The target is SdhE, a bacterial assembly factor that helps attach FAD to succinate dehydrogenase.

Target sequence: MTGTTRSSAGLDARRRRILYRSWHRGTREMDLLMGRFADKLIADMSDEDVADFEQLIEVEDPDLFGWLASGIPAPEYDTPIFHRFRQFQMSGEGVPDL

The site is a mostly helical surface that combines hydrophobic and acidic side chains. The binder is an antibody Fv.

Starting sequences: VH: EVQLQESGPSLVKPSQTLSLTCSVTGDSVTSQFWSWIRKFPGNKLEYMGYILFGGLTYYHPSLKSRISITRDTSKNQYYLQLNSVTTEDTATYYCASANGDVWGAGTTVTVSS VL: DIVLTQSPATLSVTPGDSVSLSCRASQSVRKYLHWYQQKSHESPRLLIKYTPEKLSGIPSRFSGSGSGTDFTLSINSVETEDFGMYFCQQSYGFIFTFGGGTKLEIK

Modelled complex:
Amino acid sequence: MTGTTRSSAGLDARRRRILYRSWHRGTREMDLLMGRFADKLIADMSDEDVADFEQLIEVEDPDLFGWLASGIPAPEYDTPIFHRFRQFQMSGEGVPDL
Amino acid sequence: EVQLQESGPSLVKPSQTLSLTCSVTGDSVTSQFWSWIRKFPGNKLEYMGYILFGGLTYYHPSLKSRISITRDTSKNQYYLQLNSVTTEDTATYYCASANGDVWGAGTTVTVSS
Amino acid sequence: DIVLTQSPATLSVTPGDSVSLSCRASQSVRKYLHWYQQKSHESPRLLIKYTPEKLSGIPSRFSGSGSGTDFTLSINSVETEDFGMYFCQQSYGFIFTFGGGTKLEIK
């Protein structure tokens, strides 16, 4: 049901894998939240942001959901990319509300 | 410092719509997940649902056909609407942060003719 | 949805007794189980989040244990202010649910 709306053309192998994993987390809700973020931003992430995002997508959904709610992730996930991810969700771009 | 205050009617007739307001102070209604929870006579709690920043909602399956949780960012409030109430909806209704840290004092609603 | 079954429904004790309250989940909720206390005429109070993390200000006599499907709230040496209702709640699924509650009452 869910799936990427962007082409993977022009992405290196690492970014293509991350984009795929962002959409295939195992729950529909988190696939949408994470996948839409990746669709928009993966091509423009720095290598440092890609590394941080790569570890973020492996976080279990209940932990990630709790961090989105509180704004306070575990210390190793307290990165610019986490806060950008949260800001994206706060703006409503990651959530179908229109 | 975050405070939640429920408001709305204390008496609603069967088949009508119950509408409650939660006023949020000390935090933005868009910055957290906000919940409605009720306590029935007999001391049973039911997690009715919650609303995320961005407007997405999750509802208890038993209520999904008649519950609505919405928000108004300009008033810093979120709302419960429960349609087609019966006497079984008589309860104390709480607004709360979804992580359970902050609760309103609760408002008791009786559904009776 | 995930069903939480609390037992016993009622536990009658004398102050100073130590007690254990059980919460069993219909499927694994891993660590994502929380415990609340609710005294008469008060709002629920979160005691333990993500078992076994105790919130600030919660007395040392309260402790939570377990993971997966079987969870326990322990109260060592019950005090008179501890009587009331205790609920478990899970946040593993996106549809949060409460257990049926255990009433802790004076014998």

Nothing here has been made or tested in a laboratory; all structures and binding effects are predictions. H: and L: mark the binder's heavy and light chains, numbered sequentially rather than by an antibody scheme, and residues without a prefix belong to the target.

At the start, H:F33, H:Y50, H:L52 and L:F94 gather around target F65, while H:F53 lies against L68, Q89 and M90. L:R30, L:K31 and L:Y32 meet the acidic stretch from E60 to D63. Each candidate is built from, and compared with, the parent sequence, meaning the best design so far.

## Candidate 1

What does H:F33W, a larger aromatic ring in CDR-H1, do?

Result: Computed binding goes down sharply, and the parent sequence stays. The phenylalanine rests against target F65 and A69. With tryptophan, the binder cannot be placed reliably, so a poor fit for the larger ring is only an inference.

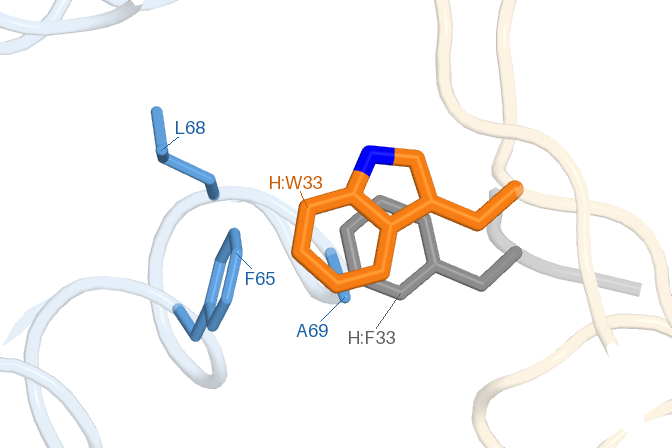
H:F33W near target F65, L68 and A69, with the old side chain gray, the new one orange and target residues blue. Here and below, any dashes link polar atoms that lie close in one sampled model; only those that persist from model to model count as bonds in the text.

## Candidate 2

How does adding a negative charge to CDR-H2 with H:G55D turn out?

Result: Computed binding is about level, so glycine stays. Neither residue makes lasting contact with the target. H:F53 picks up a contact with target L33, without evident benefit.

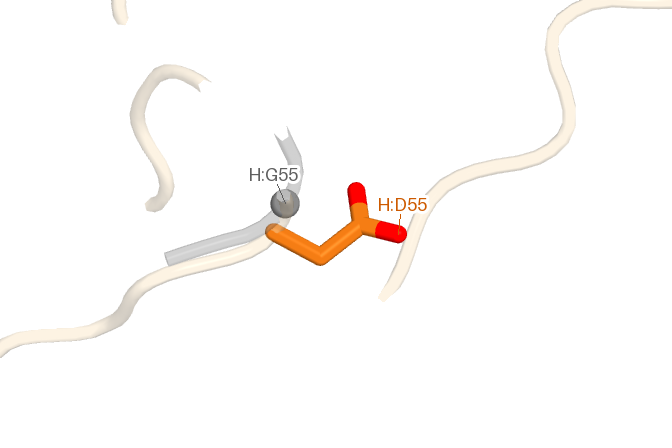
H:G55D, with no target residue near enough to show.

## Candidate 3

What follows when L:R30F trades a charge for a ring in CDR-L1?

Result: Computed binding goes down, and arginine is retained. It forms a salt bridge with target E60, which phenylalanine cannot do. That loss is a plausible cause, although the candidate yields no dependable model of the complex.

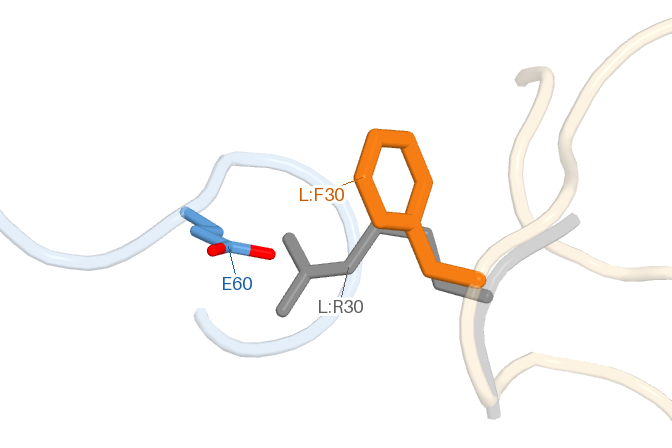
L:R30F beside target E60.

## Candidate 4

How does H:S31W, a much bulkier residue in CDR-H1, fare?

Result: The replacement lowers computed binding and is dropped. The serine hydrogen-bonds to target R86 through a backbone contact. Tryptophan may disturb that close approach, but the binder's position is too uncertain to tell.

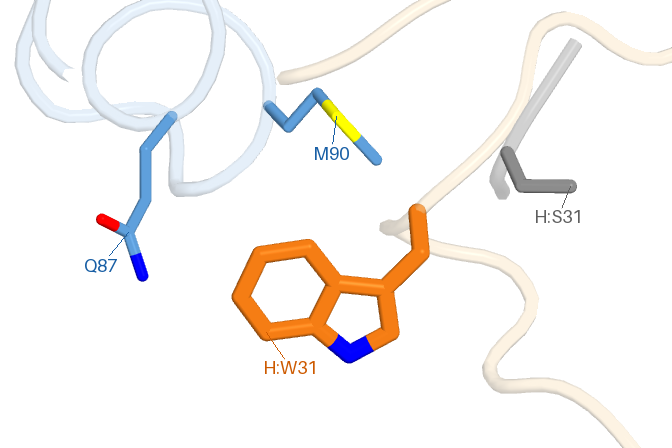
H:S31W near target Q87 and M90.

## Candidate 5

Does removing a hydroxyl from CDR-L3 with L:S91A matter?

Result: Computed binding hardly moves, and the parent sequence stands. Serine and alanine both merely graze target P62, suggesting that the hydroxyl contributes little.

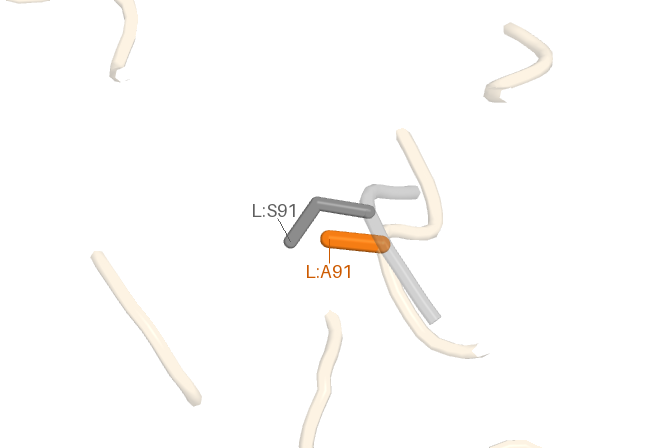
L:S91A, with no target residue within drawing distance.

## Candidate 6

What happens when H:Y58G removes a side chain from CDR-H2?

Result: Computed binding goes up, and this becomes the parent sequence. Tyrosine lies against target E29, which glycine only brushes. H:Y50 and H:L56 now pack against E29, and H:G54 gains a backbone-to-backbone hydrogen bond with target Q89. Removing the ring may let the loop settle more closely onto the target.

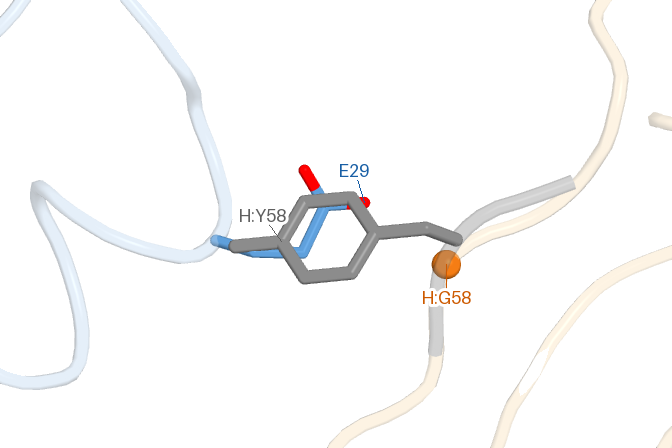
H:Y58G near target E29, with the old binder superimposed on the new pose.

## Candidate 7

What comes of L:F94L, a smaller hydrophobic residue in CDR-L3?

Result: Computed binding rises, and the replacement is carried forward. Phenylalanine contacts target T27, M30 and F65, and leucine keeps the latter two. The H:G54 hydrogen bond to Q89 and an H:A98 contact with F65 also disappear. Leucine may fit the greasy M30 and F65 surface more comfortably, but the contacts alone do not explain the gain.

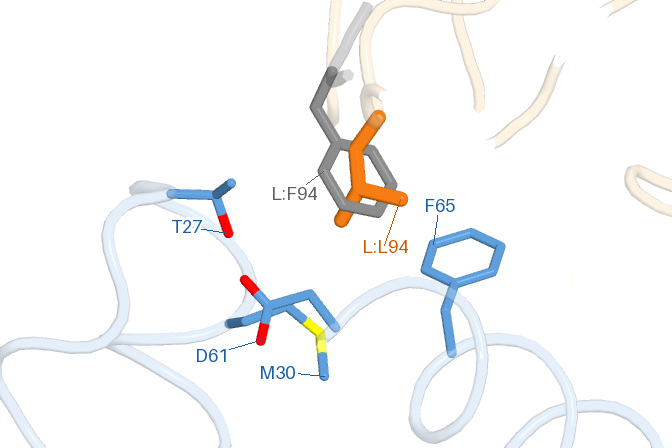
L:F94L among target T27, M30, D61 and F65.

## Candidate 8

How does a short, branched side chain in CDR-H2, H:Y50V, compare?

Result: Computed binding falls, so tyrosine stays. Its ring packs against target F65, which valine scarcely reaches. Contacts regained by H:A98 with F65 and L:L94 with T27 apparently do not compensate.

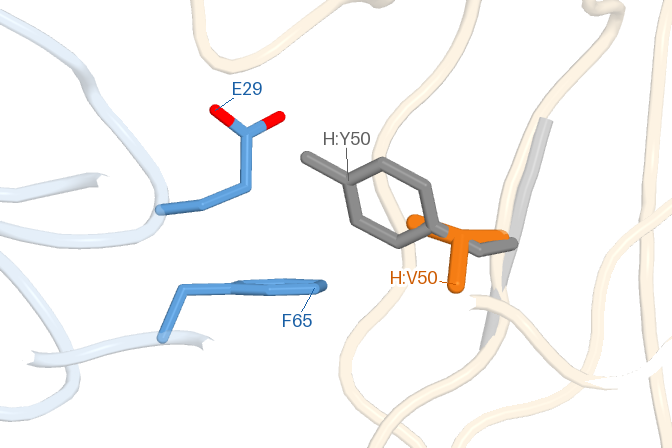
H:Y50V near target E29 and F65.

## Candidate 9

What does exchanging aromatics in CDR-L1 with L:Y32W bring?

Result: There is a large drop in computed binding, and tyrosine is kept. Both residues lie against target P62 and D63 and hydrogen-bond to D63. The contacts leave the drop unexplained, though the indole's different shape could strain the fit.

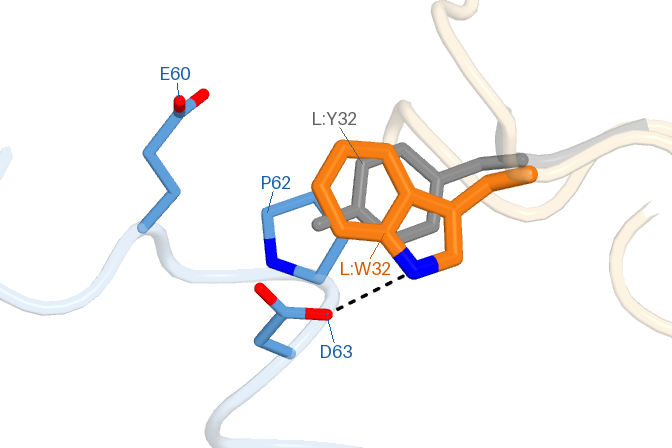
L:Y32W beside target E60, P62 and D63.

## Candidate 10

What is the effect of H:G54R, a long, positive side chain in CDR-H2?

Result: Computed binding is essentially unchanged, and glycine remains. Glycine skims target Q89, G92 and V95, whereas arginine lies along M90, S91, G92 and V95. It forms no salt bridge, and the cost of ordering a flexible side chain may offset the added packing.

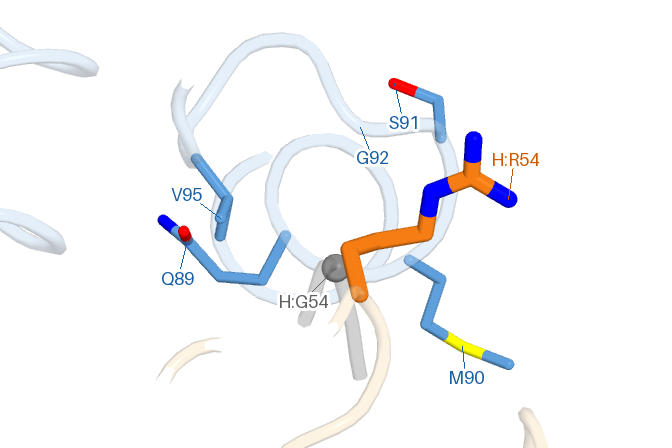
H:G54R near target Q89, M90, S91, G92 and V95.

## Candidate 11

How does H:N99T, from an amide to a branched alcohol in CDR-H3, turn out?

Result: Computed binding goes up, and threonine joins the parent sequence. Asparagine has no consistent target contact, while threonine packs against F65. H:A98 also meets F65, and H:L52 reaches target L33. Threonine's methyl group probably suits the aromatic ring better than a polar amide does.

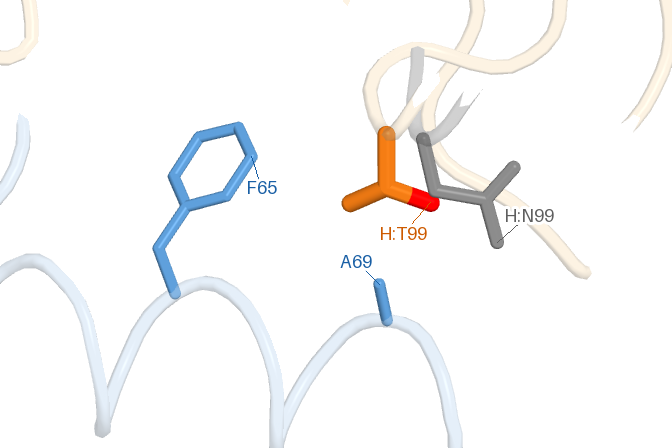
H:N99T beside target F65 and A69.

## Candidate 12

Does moving a side-chain branch in CDR-H2 with H:L56I make a difference?

Result: Computed binding holds about steady, so leucine stays. Both isomers contact target E29, L32 and L33, although H:L52 loses touch with L33. This patch seems to accept either shape.

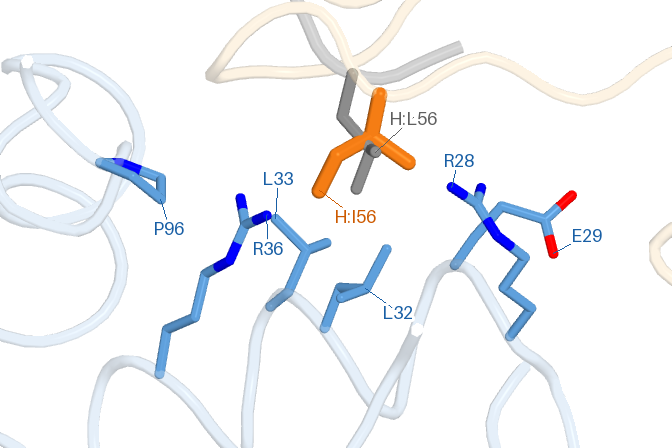
H:L56I with nearby target residues, including E29, L32 and L33.

## Candidate 13

What happens with H:T99L, a larger, nonpolar residue in CDR-H3?

Result: Little changes in computed binding, and threonine is retained. Leucine keeps the contact with target F65 and extends to G66 and A69. Reaching F65 may be what counts here, with further coverage adding little.

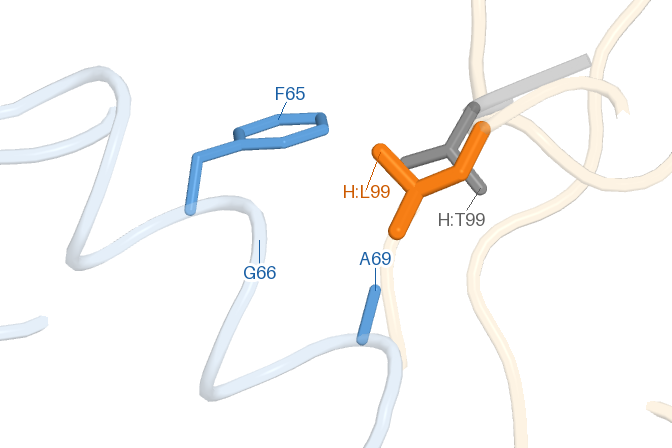
H:T99L near target F65, G66 and A69.

## Candidate 14

How does H:F33W fare in the current parent sequence?

Result: Computed binding again goes far down, and phenylalanine stays. Either ring contacts target F65, L68 and A69. With tryptophan, however, H:A98 and H:T99 lose F65 and H:F53 loses R86, while L:Y92 gains P62. The larger ring appears to keep its own contacts at its neighbors' expense.

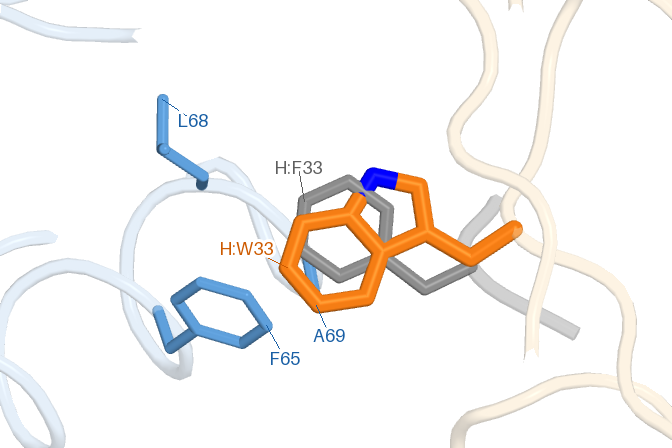
H:F33W against target F65, L68 and A69.

## Candidate 15

What does a positive charge in CDR-H2, through H:Y50K, do?

Result: Computed binding declines, and the replacement is set aside. Tyrosine packs against target E29 and F65, while lysine forms a salt bridge with E29 and still contacts F65. However, H:L52 loses L33, and L:L94 loses M30 and F65. Together with the valine result, this suggests that the broad ring supports packing in a way an ion pair cannot replace.

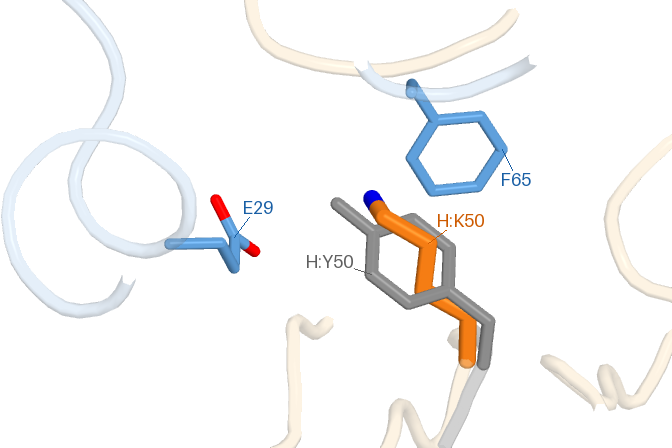
H:Y50K beside target E29 and F65.

## Candidate 16

What follows when L:Y32G removes a side chain from CDR-L1?

Result: Computed binding drops steeply, leaving the parent sequence in place. Glycine has neither the ring that covers target P62 and D63 nor a hydroxyl to bond with D63. Those losses probably matter, though no reliable bound arrangement emerges to confirm it.

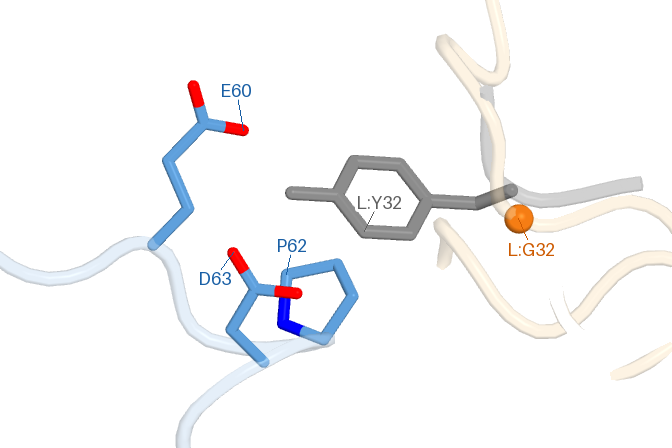
L:Y32G superimposed on the parent sequence's pose, near target E60, P62 and D63.

## The resulting design

The best design carries H:Y58G, L:F94L and H:N99T. Its computed binding is far above that of the start, and its interface is predicted with confidence.

Final sequences: VH: EVQLQESGPSLVKPSQTLSLTCSVTGDSVTSQFWSWIRKFPGNKLEYMGYILFGGLTGYHPSLKSRISITRDTSKNQYYLQLNSVTTEDTATYYCASATGDVWGAGTTVTVSS VL: DIVLTQSPATLSVTPGDSVSLSCRASQSVRKYLHWYQQKSHESPRLLIKYTPEKLSGIPSRFSGSGSGTDFTLSINSVETEDFGMYFCQQSYGLIFTFGGGTKLEIK

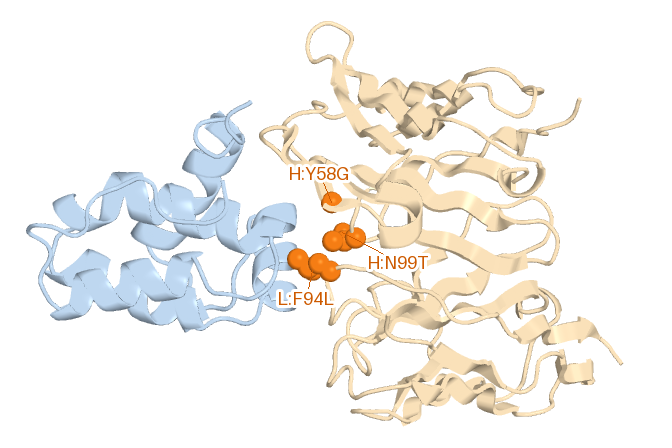
The final complex, with the target pale blue, the binder pale orange and side chains that differ from the start as orange spheres.

The predictions favor a closely fitted, largely hydrophobic enclosure for target F65, formed by H:F33, H:Y50, H:L52, H:A98, H:T99, L:L94 and L:F96. Within it, they prefer phenylalanine to tryptophan at H:33, tyrosine to valine or lysine at H:50, and leucine to phenylalanine at L:94. At H:99, either threonine or leucine serves to reach F65.

Alongside, H:F53 covers target L68, R86, Q89 and M90, and leucine or isoleucine at H:56 covers E29, L32 and L33. Glycine is favored over tyrosine at H:58. At the acidic edge, the models favor keeping L:R30 opposite E60 and L:Y32 over P62 and D63, with L:K31 supplying another salt bridge to D63.

The predictions argue against tryptophan at H:31, H:33 or L:32, glycine at L:32, and phenylalanine at L:30. Extra contacts alone, as with arginine at H:54, need not raise computed binding; what appears to suit this target is a side chain that fits its own patch while leaving its neighbors room to pack.